An antibody Fv against a methyltransferase family protein from Anaerospora

The antibody covered a patch of helices and connecting loops on the target, a methyltransferase family protein from Anaerospora, possibly represented here by a single domain. The patch mixed aromatic and aliphatic side chains with charged groups and exposed backbone. All structures and binding outcomes described here were computed, and none was measured.

Target sequence: MNDLSNSPRKLMRMVQVYKETQILFMAIKMNLFSYLTDFSYAEKLAQDLNWDTAEVKNCLERLVLAGLLEKQGNTYRNTPEAEQFLNCNSASYLGSYLRCWERNDCSVQLVGNKIK

Starting heavy-chain and light-chain sequences: VH: QVQLVQSGAEVKKPGSSVKVSCKASGGSVGNPPISWVRQAPGQGLEWMGWINKINGKANYAQKFQGRVIITADESSNTAYMELNSLKSEDTAVYYCAKNQILSPENGRRTLGNYIDIWGQGTMVTVSS VL: DIVLTQTPLSLPVSLGDQASISCRSSQSVVFADGTTEFHWYLQKPGQSPKLLIYKVSNRASGVPDRFSGSGSGTDFTLKISRVEAEDLGVYFCSQRSDTNTYTFGAGTKLELK

Structure prediction before any mutation:
Amino acid sequence: MNDLSNSPRKLMRMVQVYKETQILFMAIKMNLFSYLTDFSYAEKLAQDLNWDTAEVKNCLERLVLAGLLEKQGNTYRNTPEAEQFLNCNSASYLGSYLRCWERNDCSVQLVGNKIK
Amino acid sequence: QVQLVQSGAEVKKPGSSVKVSCKASGGSVGNPPISWVRQAPGQGLEWMGWINKINGKANYAQKFQGRVIITADESSNTAYMELNSLKSEDTAVYYCAKNQILSPENGRRTLGNYIDIWGQGTMVTVSS
Amino acid sequence: DIVLTQTPLSLPVSLGDQASISCRSSQSVVFADGTTEFHWYLQKPGQSPKLLIYKVSNRASGVPDRFSGSGSGTDFTLKISRVEAEDLGVYFCSQRSDTNTYTFGAGTKLELK
């Protein structure tokens, strides 16, 4: 077997970050972080949102892998970072700012941890 | 504080349709969901349906399936309920109401989906 | 569809009385987190309904502690320890089904003797 002189690690990392960012934007659009202040079952959240349970669970598992949610048994909650910046009731909410980058129309500027 | 303001009273003929609007202020019209509930004069409450704007999917009570259309327009922050093929028994006050999904319970915030904040109601009278 | 049966339909009281309203459900519904979505509303004359109790026993904001809810399975109760004039009106129980539909009881009119 011939070894390759190069590895696609950089390319695969770029794809992985893109996929994580897609899940983040979808979760912000669905306002999922505003419902996960305390540990909750994926099934209950899906029922309350009238959303397919398998799709919600897949999203929550992906968010755990991305470091935005904590998992305990079959329940999920926000990490401290997600609670501070992604709960729409937080004074430090950044969801609108992050979503402007999805739309490529960012007229809002972040200076430090504050949106300008 | 979320407030819901509904369109004014309407008088309709049998066989026609009515579309009641519900404008939200101090919060979003479609998340958490909006329910529609009616009350015939001197009678109890009758849930008609609700919509979750995120996926655009509505749930309707079986009694109204096929006659009711519930929608939400985020740009105007307004929900709508349209009831078709009106009959005299559809004479009622129609309420929109905002559901609540996350609430305090024993020092924690837990999930639920229940009707919380109600609009002022819209009287719809169906008479020939 | 869930059917909720409230008793009594009319409850005459004197101010200061205890009052108890029962609601029996045709179905027991327990969600994945062990919770029951059973709720109570008060509609005062000429007003929209207002939430009193959510998820069996939790008082809504601004609801006095003389109101309490209890129950499990198919049997639920709302109690008022000392009725005041502002408590008069029609009380409705409500339950969320496992298919995300909602049912109301027929109502209990709390009124002065």

Residues were numbered sequentially along each chain, without an antibody numbering scheme. In the starting model, heavy-chain CDR-H2 lay against target M30 and L49 to W51, while CDR-H3 reached from target Y35 to D48. Light-chain CDR-L1 and CDR-L3 met target Y41, K44, Q47 and D48. Each mutant was built on the current lead, initially the starting design, and compared with it.

1. Heavy-chain R109→E + G112→K + N113→T came out as a large downgrade to predicted binding. In the lead, these CDR-H3 residues had formed hydrogen bonds: the R109 backbone to target D38, the G112 backbone to target D48, and N113 to the D48 backbone. The mutant could not be placed reliably on the target. A lysine may have crowded the close approach that glycine allowed, and a glutamate near D38 may have been repelled, but the causes could not be separated.

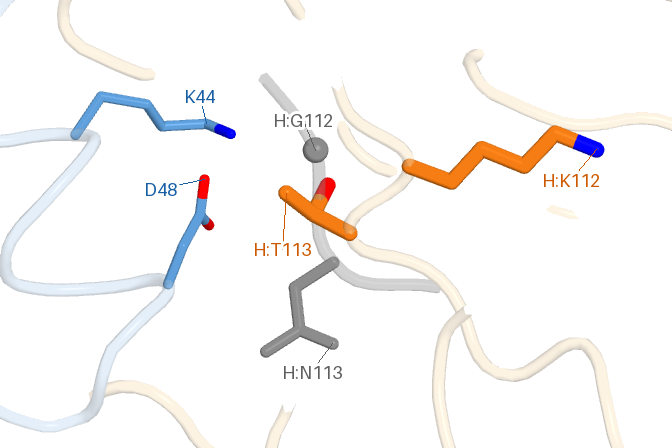
Heavy-chain N113→T and G112→K near target K44 and D48, with old side chains in gray, new ones in orange and target residues in blue. Each close-up shows one of several predicted models, with close polar atoms joined by dashes; the text goes by what most predictions agree on, which may be fewer bonds.

2. The predicted effect of heavy-chain L102→I + N113→D + light-chain F31→Y on binding was strongly negative. Heavy-chain L102 in CDR-H3 had rested on target Y35, and light-chain F31 in CDR-L1 on target K44 and Q47. No dependable bound structure emerged. Aspartate at heavy-chain 113 would have lost the amide hydrogen donor and brought negative charge beside target D48, a plausible but untested cause.

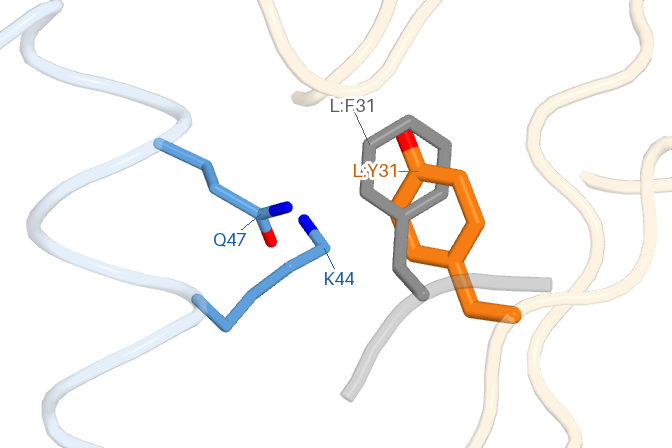
Light-chain F31→Y near target K44 and Q47, with the mutant laid onto the earlier design's pose.

3. With heavy-chain N31→V + I54→N + Q100→N, predicted affinity was retained from the current lead. Valine in CDR-H1 gave up the hydrogen bond from heavy-chain N31 to target Y35. In CDR-H2, I54 had touched target M30 and W51; asparagine stayed against M30 and hydrogen-bonded to its backbone. Heavy-chain 100 in CDR-H3 had no lasting contact in either form. The lost and gained interactions may have balanced, and the lead was unchanged.

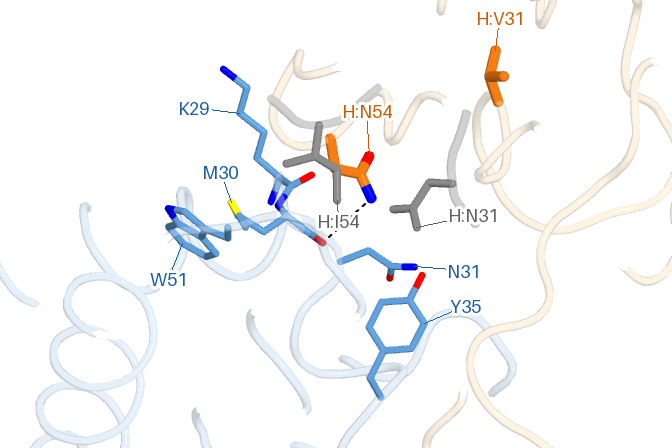
Heavy-chain I54→N and N31→V near target K29, M30, N31, Y35 and W51.

4. The affinity of the heavy-chain W50→Q + N59→A + R109→Y mutant was estimated to be lower than that of the current lead. In CDR-H2, W50 had packed against target N50 and N59 had hydrogen-bonded to it, whereas their smaller replacements only grazed it. Tyrosine at heavy-chain 109 kept the bond to target D38, which came from the backbone. The loosened hold on target N50 was therefore the likelier explanation.

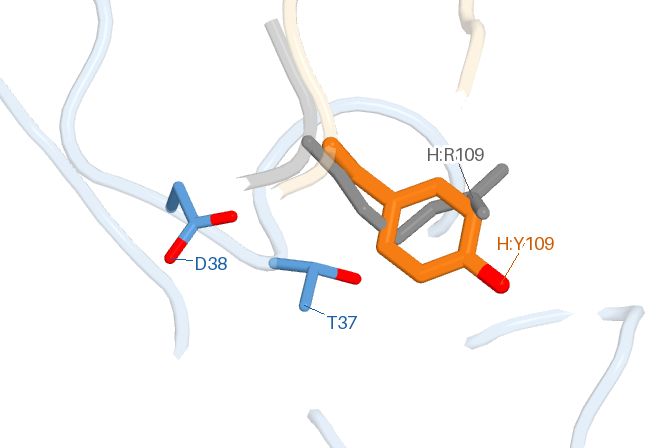
Heavy-chain R109→Y near target T37 and D38.

5. The light-chain F31→M mutant was predicted to bind much less tightly than the current lead. This lone change removed the ring that had lain against target K44 and Q47, and the model no longer settled on a convincing complex. Methionine is also hydrophobic, so the result suggested that the flat, rigid face of phenylalanine mattered for supporting those long side chains.

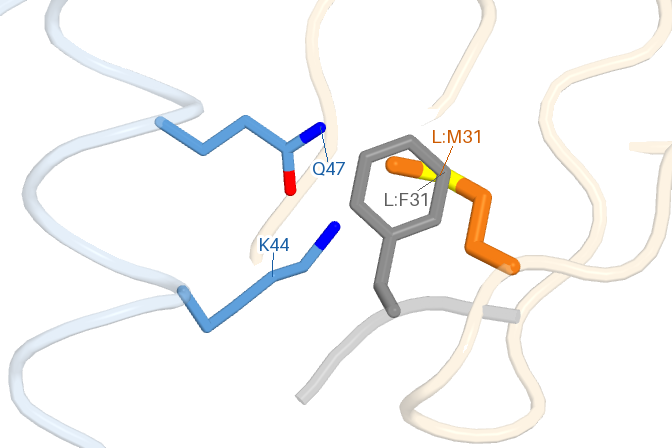
Light-chain F31→M near target K44 and Q47.

6. With heavy-chain N31→I + I54→G + light-chain R96→L included, the binder was expected to fall far short of the current lead. Its position on the target became uncertain. Light-chain R96 in CDR-L3 had formed a salt bridge with target D48 and a hydrogen bond to the Q47 backbone, and leucine could supply neither. Both heavy-chain positions had tolerated other replacements in mutant 3, which cast suspicion on the lost arginine, although glycine also stripped away the side chain that met target M30 and W51.

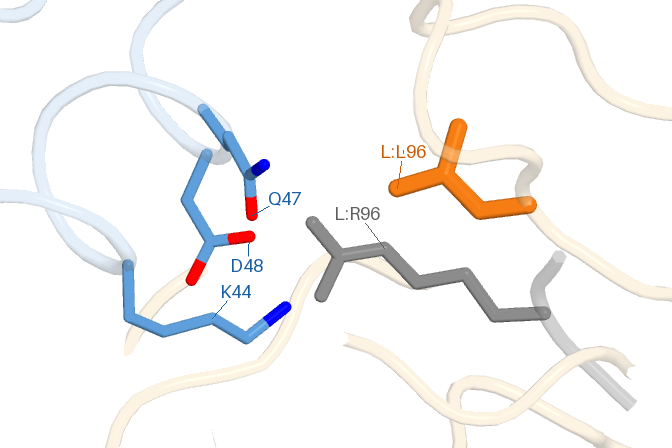
Light-chain R96→L near target K44, Q47 and D48.

7. Heavy-chain G112→A + light-chain D33→G + N100→G amounted to a downgrade in modelled binding. Heavy-chain A112 lost the backbone bond to target D48 and merely brushed K44. Light-chain D33 in CDR-L1 had packed against target Y41 and K44, but glycine scarcely reached Y41. Light-chain G100 in CDR-L3 lost the bond to the target Q47 backbone. New CDR-H2 contacts with target K29, D48 and N50 apparently did not make up for these losses.

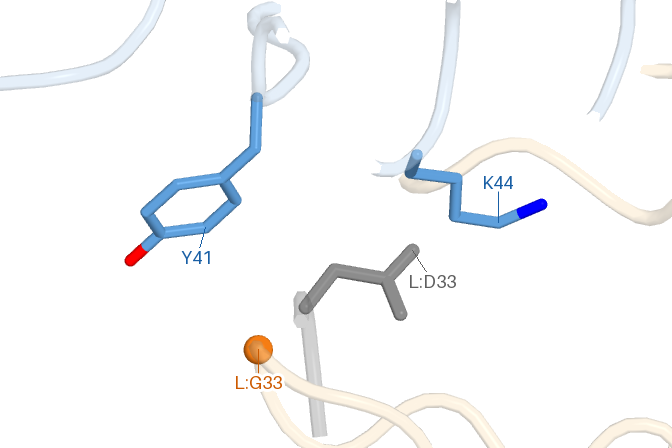
Light-chain D33→G near target Y41 and K44.

8. The computed effect of heavy-chain N55→Y on binding was neutral. This CDR-H2 asparagine had bonded to the target N50 backbone and touched W51. Tyrosine traded the bond for broader packing over target M30, L49 and W51. Meanwhile, light-chain D33 gained a salt bridge with target K44, and light-chain R96 lost its Q47 bond and its packing on D48. The exchange seemed roughly even, and the mutation was not kept.

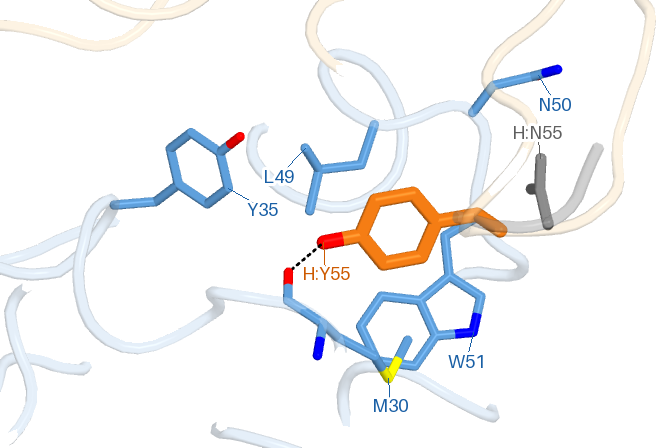
Heavy-chain N55→Y near target M30, Y35, L49, N50 and W51.

9. With light-chain A32→I, predicted affinity improved over the current lead. The CDR-L1 alanine had only skimmed target Y41, E43, K44 and Q47, while isoleucine packed against Y41 and E43. Its larger, branched side chain probably filled spare room beside the tyrosine ring. Elsewhere, heavy-chain I101 gained contact with target D48 and heavy-chain I54 left M30. This mutant became the current lead.

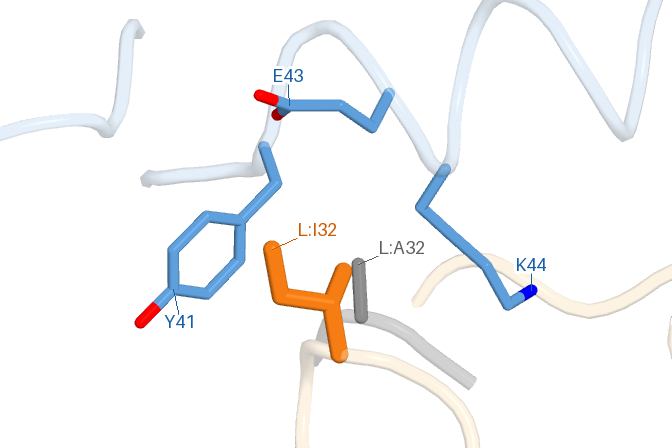
Light-chain A32→I near target Y41, E43 and K44.

10. The light-chain D98→K mutant's affinity was estimated to be below that of the current lead. The CDR-L3 aspartate had hardly met target Q47, and the lysine hydrogen-bonded to it through its own backbone. However, light-chain R96 lost its bond to Q47, and heavy-chain I54 shifted from target W51 to M30. Heavy-chain L111 also gained target Y35, and light-chain D33 a salt bridge with K44, so the contacts did not clearly explain the decline.

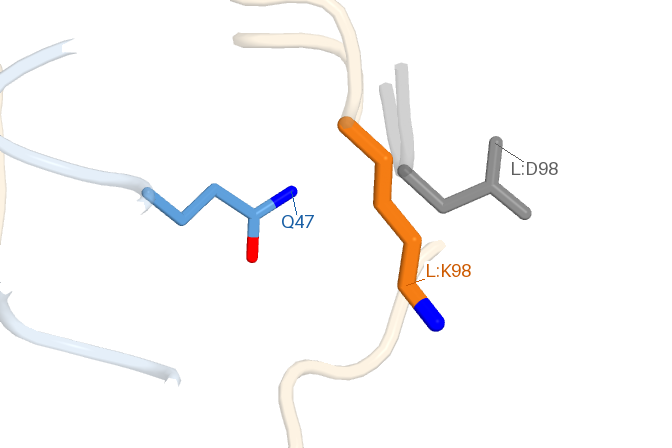
Light-chain D98→K near target Q47.

11. The heavy-chain I101→M + L111→T + light-chain D98→G mutant was modelled as binding far less tightly than the current lead, and it yielded no trustworthy pose. In CDR-H3, I101 had touched target Y35 and D48, while L111 had nestled among S40, K44 and L45, with a backbone bond to K44. A shorter, polar threonine would probably fill that space poorly, though the other mutations may have contributed.

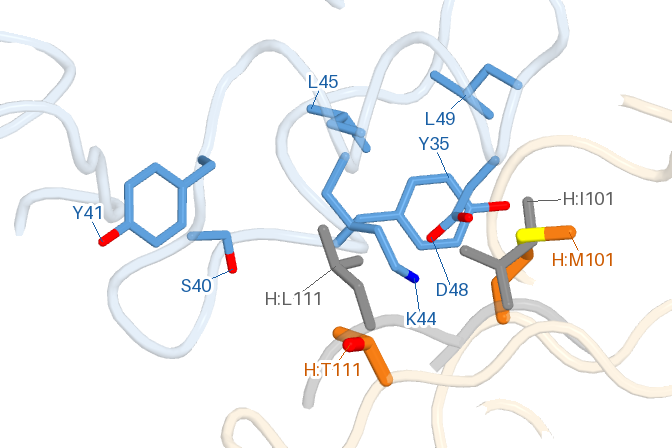
Heavy-chain L111→T and I101→M near target Y35, S40, K44, L45 and D48, with the mutant laid onto the earlier design's pose.

12. Carrying light-chain F31→Y + I32→S + Y102→F, the binder was predicted to underperform the current lead by a wide margin. Light-chain Y31 still lay against target K44 and Q47, but S32 lost the packing on Y41 and E43. Light-chain 102 in CDR-L3 had no steady contact before or after, and light-chain R96 lost its Q47 bond. Removing the isoleucine probably hurt, yet the added hydroxyl at 31 remained suspect because mutant 2 had also carried it.

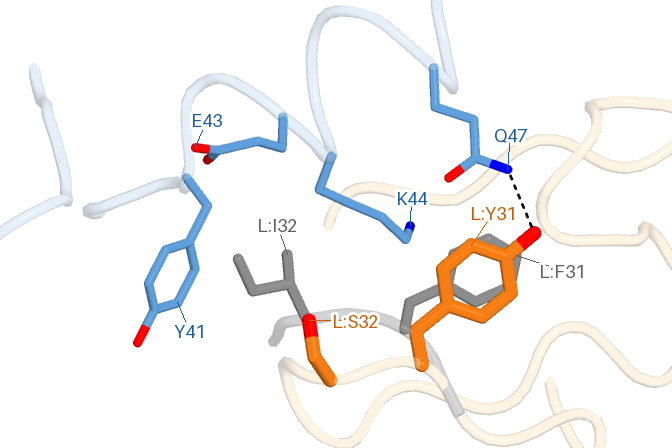
Light-chain F31→Y and I32→S near target Y41, E43, K44 and Q47.

13. Heavy-chain P33→A + P104→F + light-chain D98→K came out as an upgrade to predicted binding. Light-chain K98 again made its backbone bond to target Q47, and this time R96 kept its own. Heavy-chain P33 in CDR-H1 had grazed target D48, but neither A33 nor F104 in CDR-H3 made a lasting contact. Heavy-chain L111 gained target Y35 and I54 regained M30, while CDR-H2 lost packing on N50 and W51. Since D98→K alone had been unfavorable, replacing one or both prolines may have helped indirectly by letting the loops adjust. All three mutations were carried into the new lead.

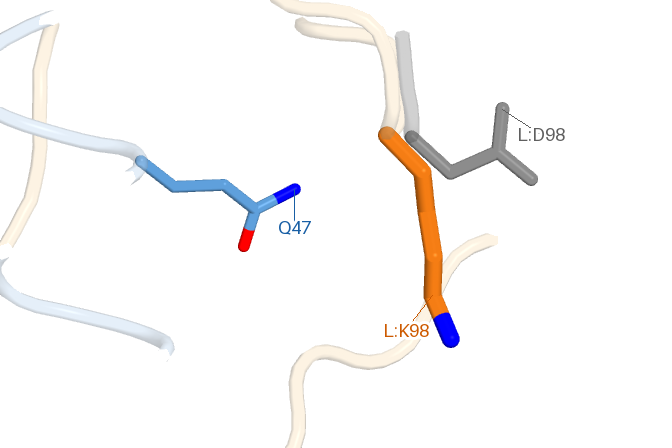
Light-chain D98→K near target Q47.

14. The effect of heavy-chain Q100→N on predicted binding was neutral. Neither amide engaged the target steadily, consistent with mutant 3. Heavy-chain N59 lost its bond to target N50 without evident cost, suggesting that this bond alone was dispensable. The lead stayed as it was.

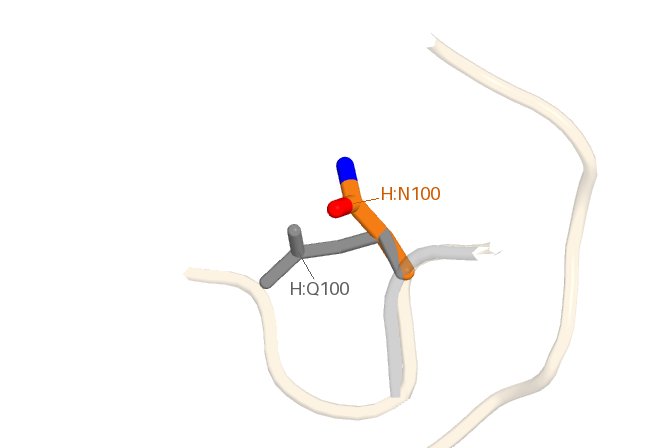
Heavy-chain Q100→N, with no target residue close enough to be drawn.

15. With heavy-chain W50→D + K57→M + light-chain D33→S, predicted affinity was sharply diminished versus the current lead. Heavy-chain W50 had covered target L49 and N50, the heavy-chain K57 backbone had bonded to N50, and light-chain D33 had met Y41 and K44. The mutant had no reliable placement. Swapping a broad ring for a small acid not far from target D48 was a plausible cause, though it was not isolated.

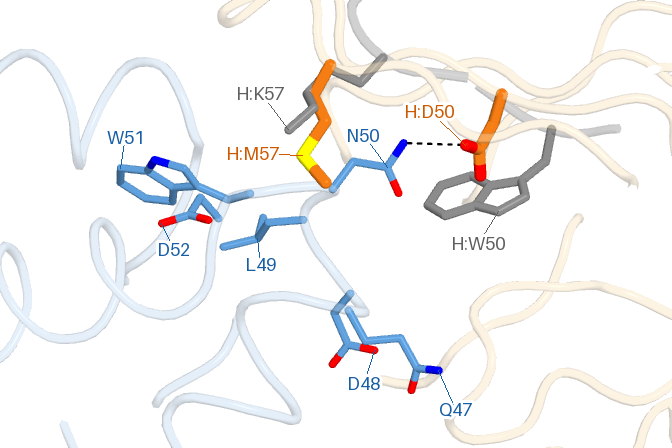
Heavy-chain K57→M and W50→D near target D48, L49, N50 and W51.

The best design overall was mutant 13, carrying heavy-chain P33→A + P104→F and light-chain A32→I + D98→K. It was predicted to bind better than the starting design, with moderate confidence in the modelled interface.

Final heavy-chain and light-chain sequences: VH: QVQLVQSGAEVKKPGSSVKVSCKASGGSVGNPAISWVRQAPGQGLEWMGWINKINGKANYAQKFQGRVIITADESSNTAYMELNSLKSEDTAVYYCAKNQILSFENGRRTLGNYIDIWGQGTMVTVSS VL: DIVLTQTPLSLPVSLGDQASISCRSSQSVVFIDGTTEFHWYLQKPGQSPKLLIYKVSNRASGVPDRFSGSGSGTDFTLKISRVEAEDLGVYFCSQRSKTNTYTFGAGTKLELK

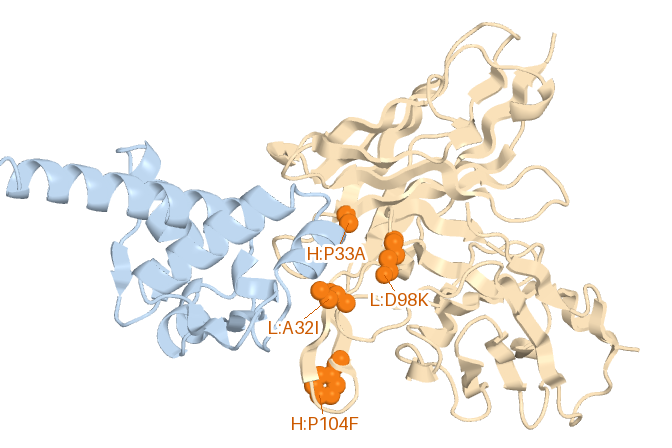
The whole final complex, with the target in pale blue, the binder in pale orange and side chains that differ from the start as orange spheres.

The predictions favored a close fit around the target stretch from Y41 to N50. The clearest evidence supported phenylalanine at light-chain 31 against target K44 and Q47, and a branched hydrophobic residue at light-chain 32 against Y41. Combined mutants suggested keeping heavy-chain L111 for the hollow by target K44 and L45, heavy-chain G112 and N113 for hydrogen bonds to D48, and heavy-chain W50 as a broad cover for L49 and N50. They also pointed to light-chain R96 as the positive partner for target D48, with light-chain D33 and N100 supporting Y41, K44 and Q47.

Heavy-chain 31, 54, 55 and 100 accepted some replacements, and light-chain K98 was favored only alongside the heavy-chain proline replacements. The predictions argued against shrinking the central packing residues, enlarging heavy-chain G112, adding acids near target D48, or treating methionine or tyrosine as a safe substitute for light-chain F31.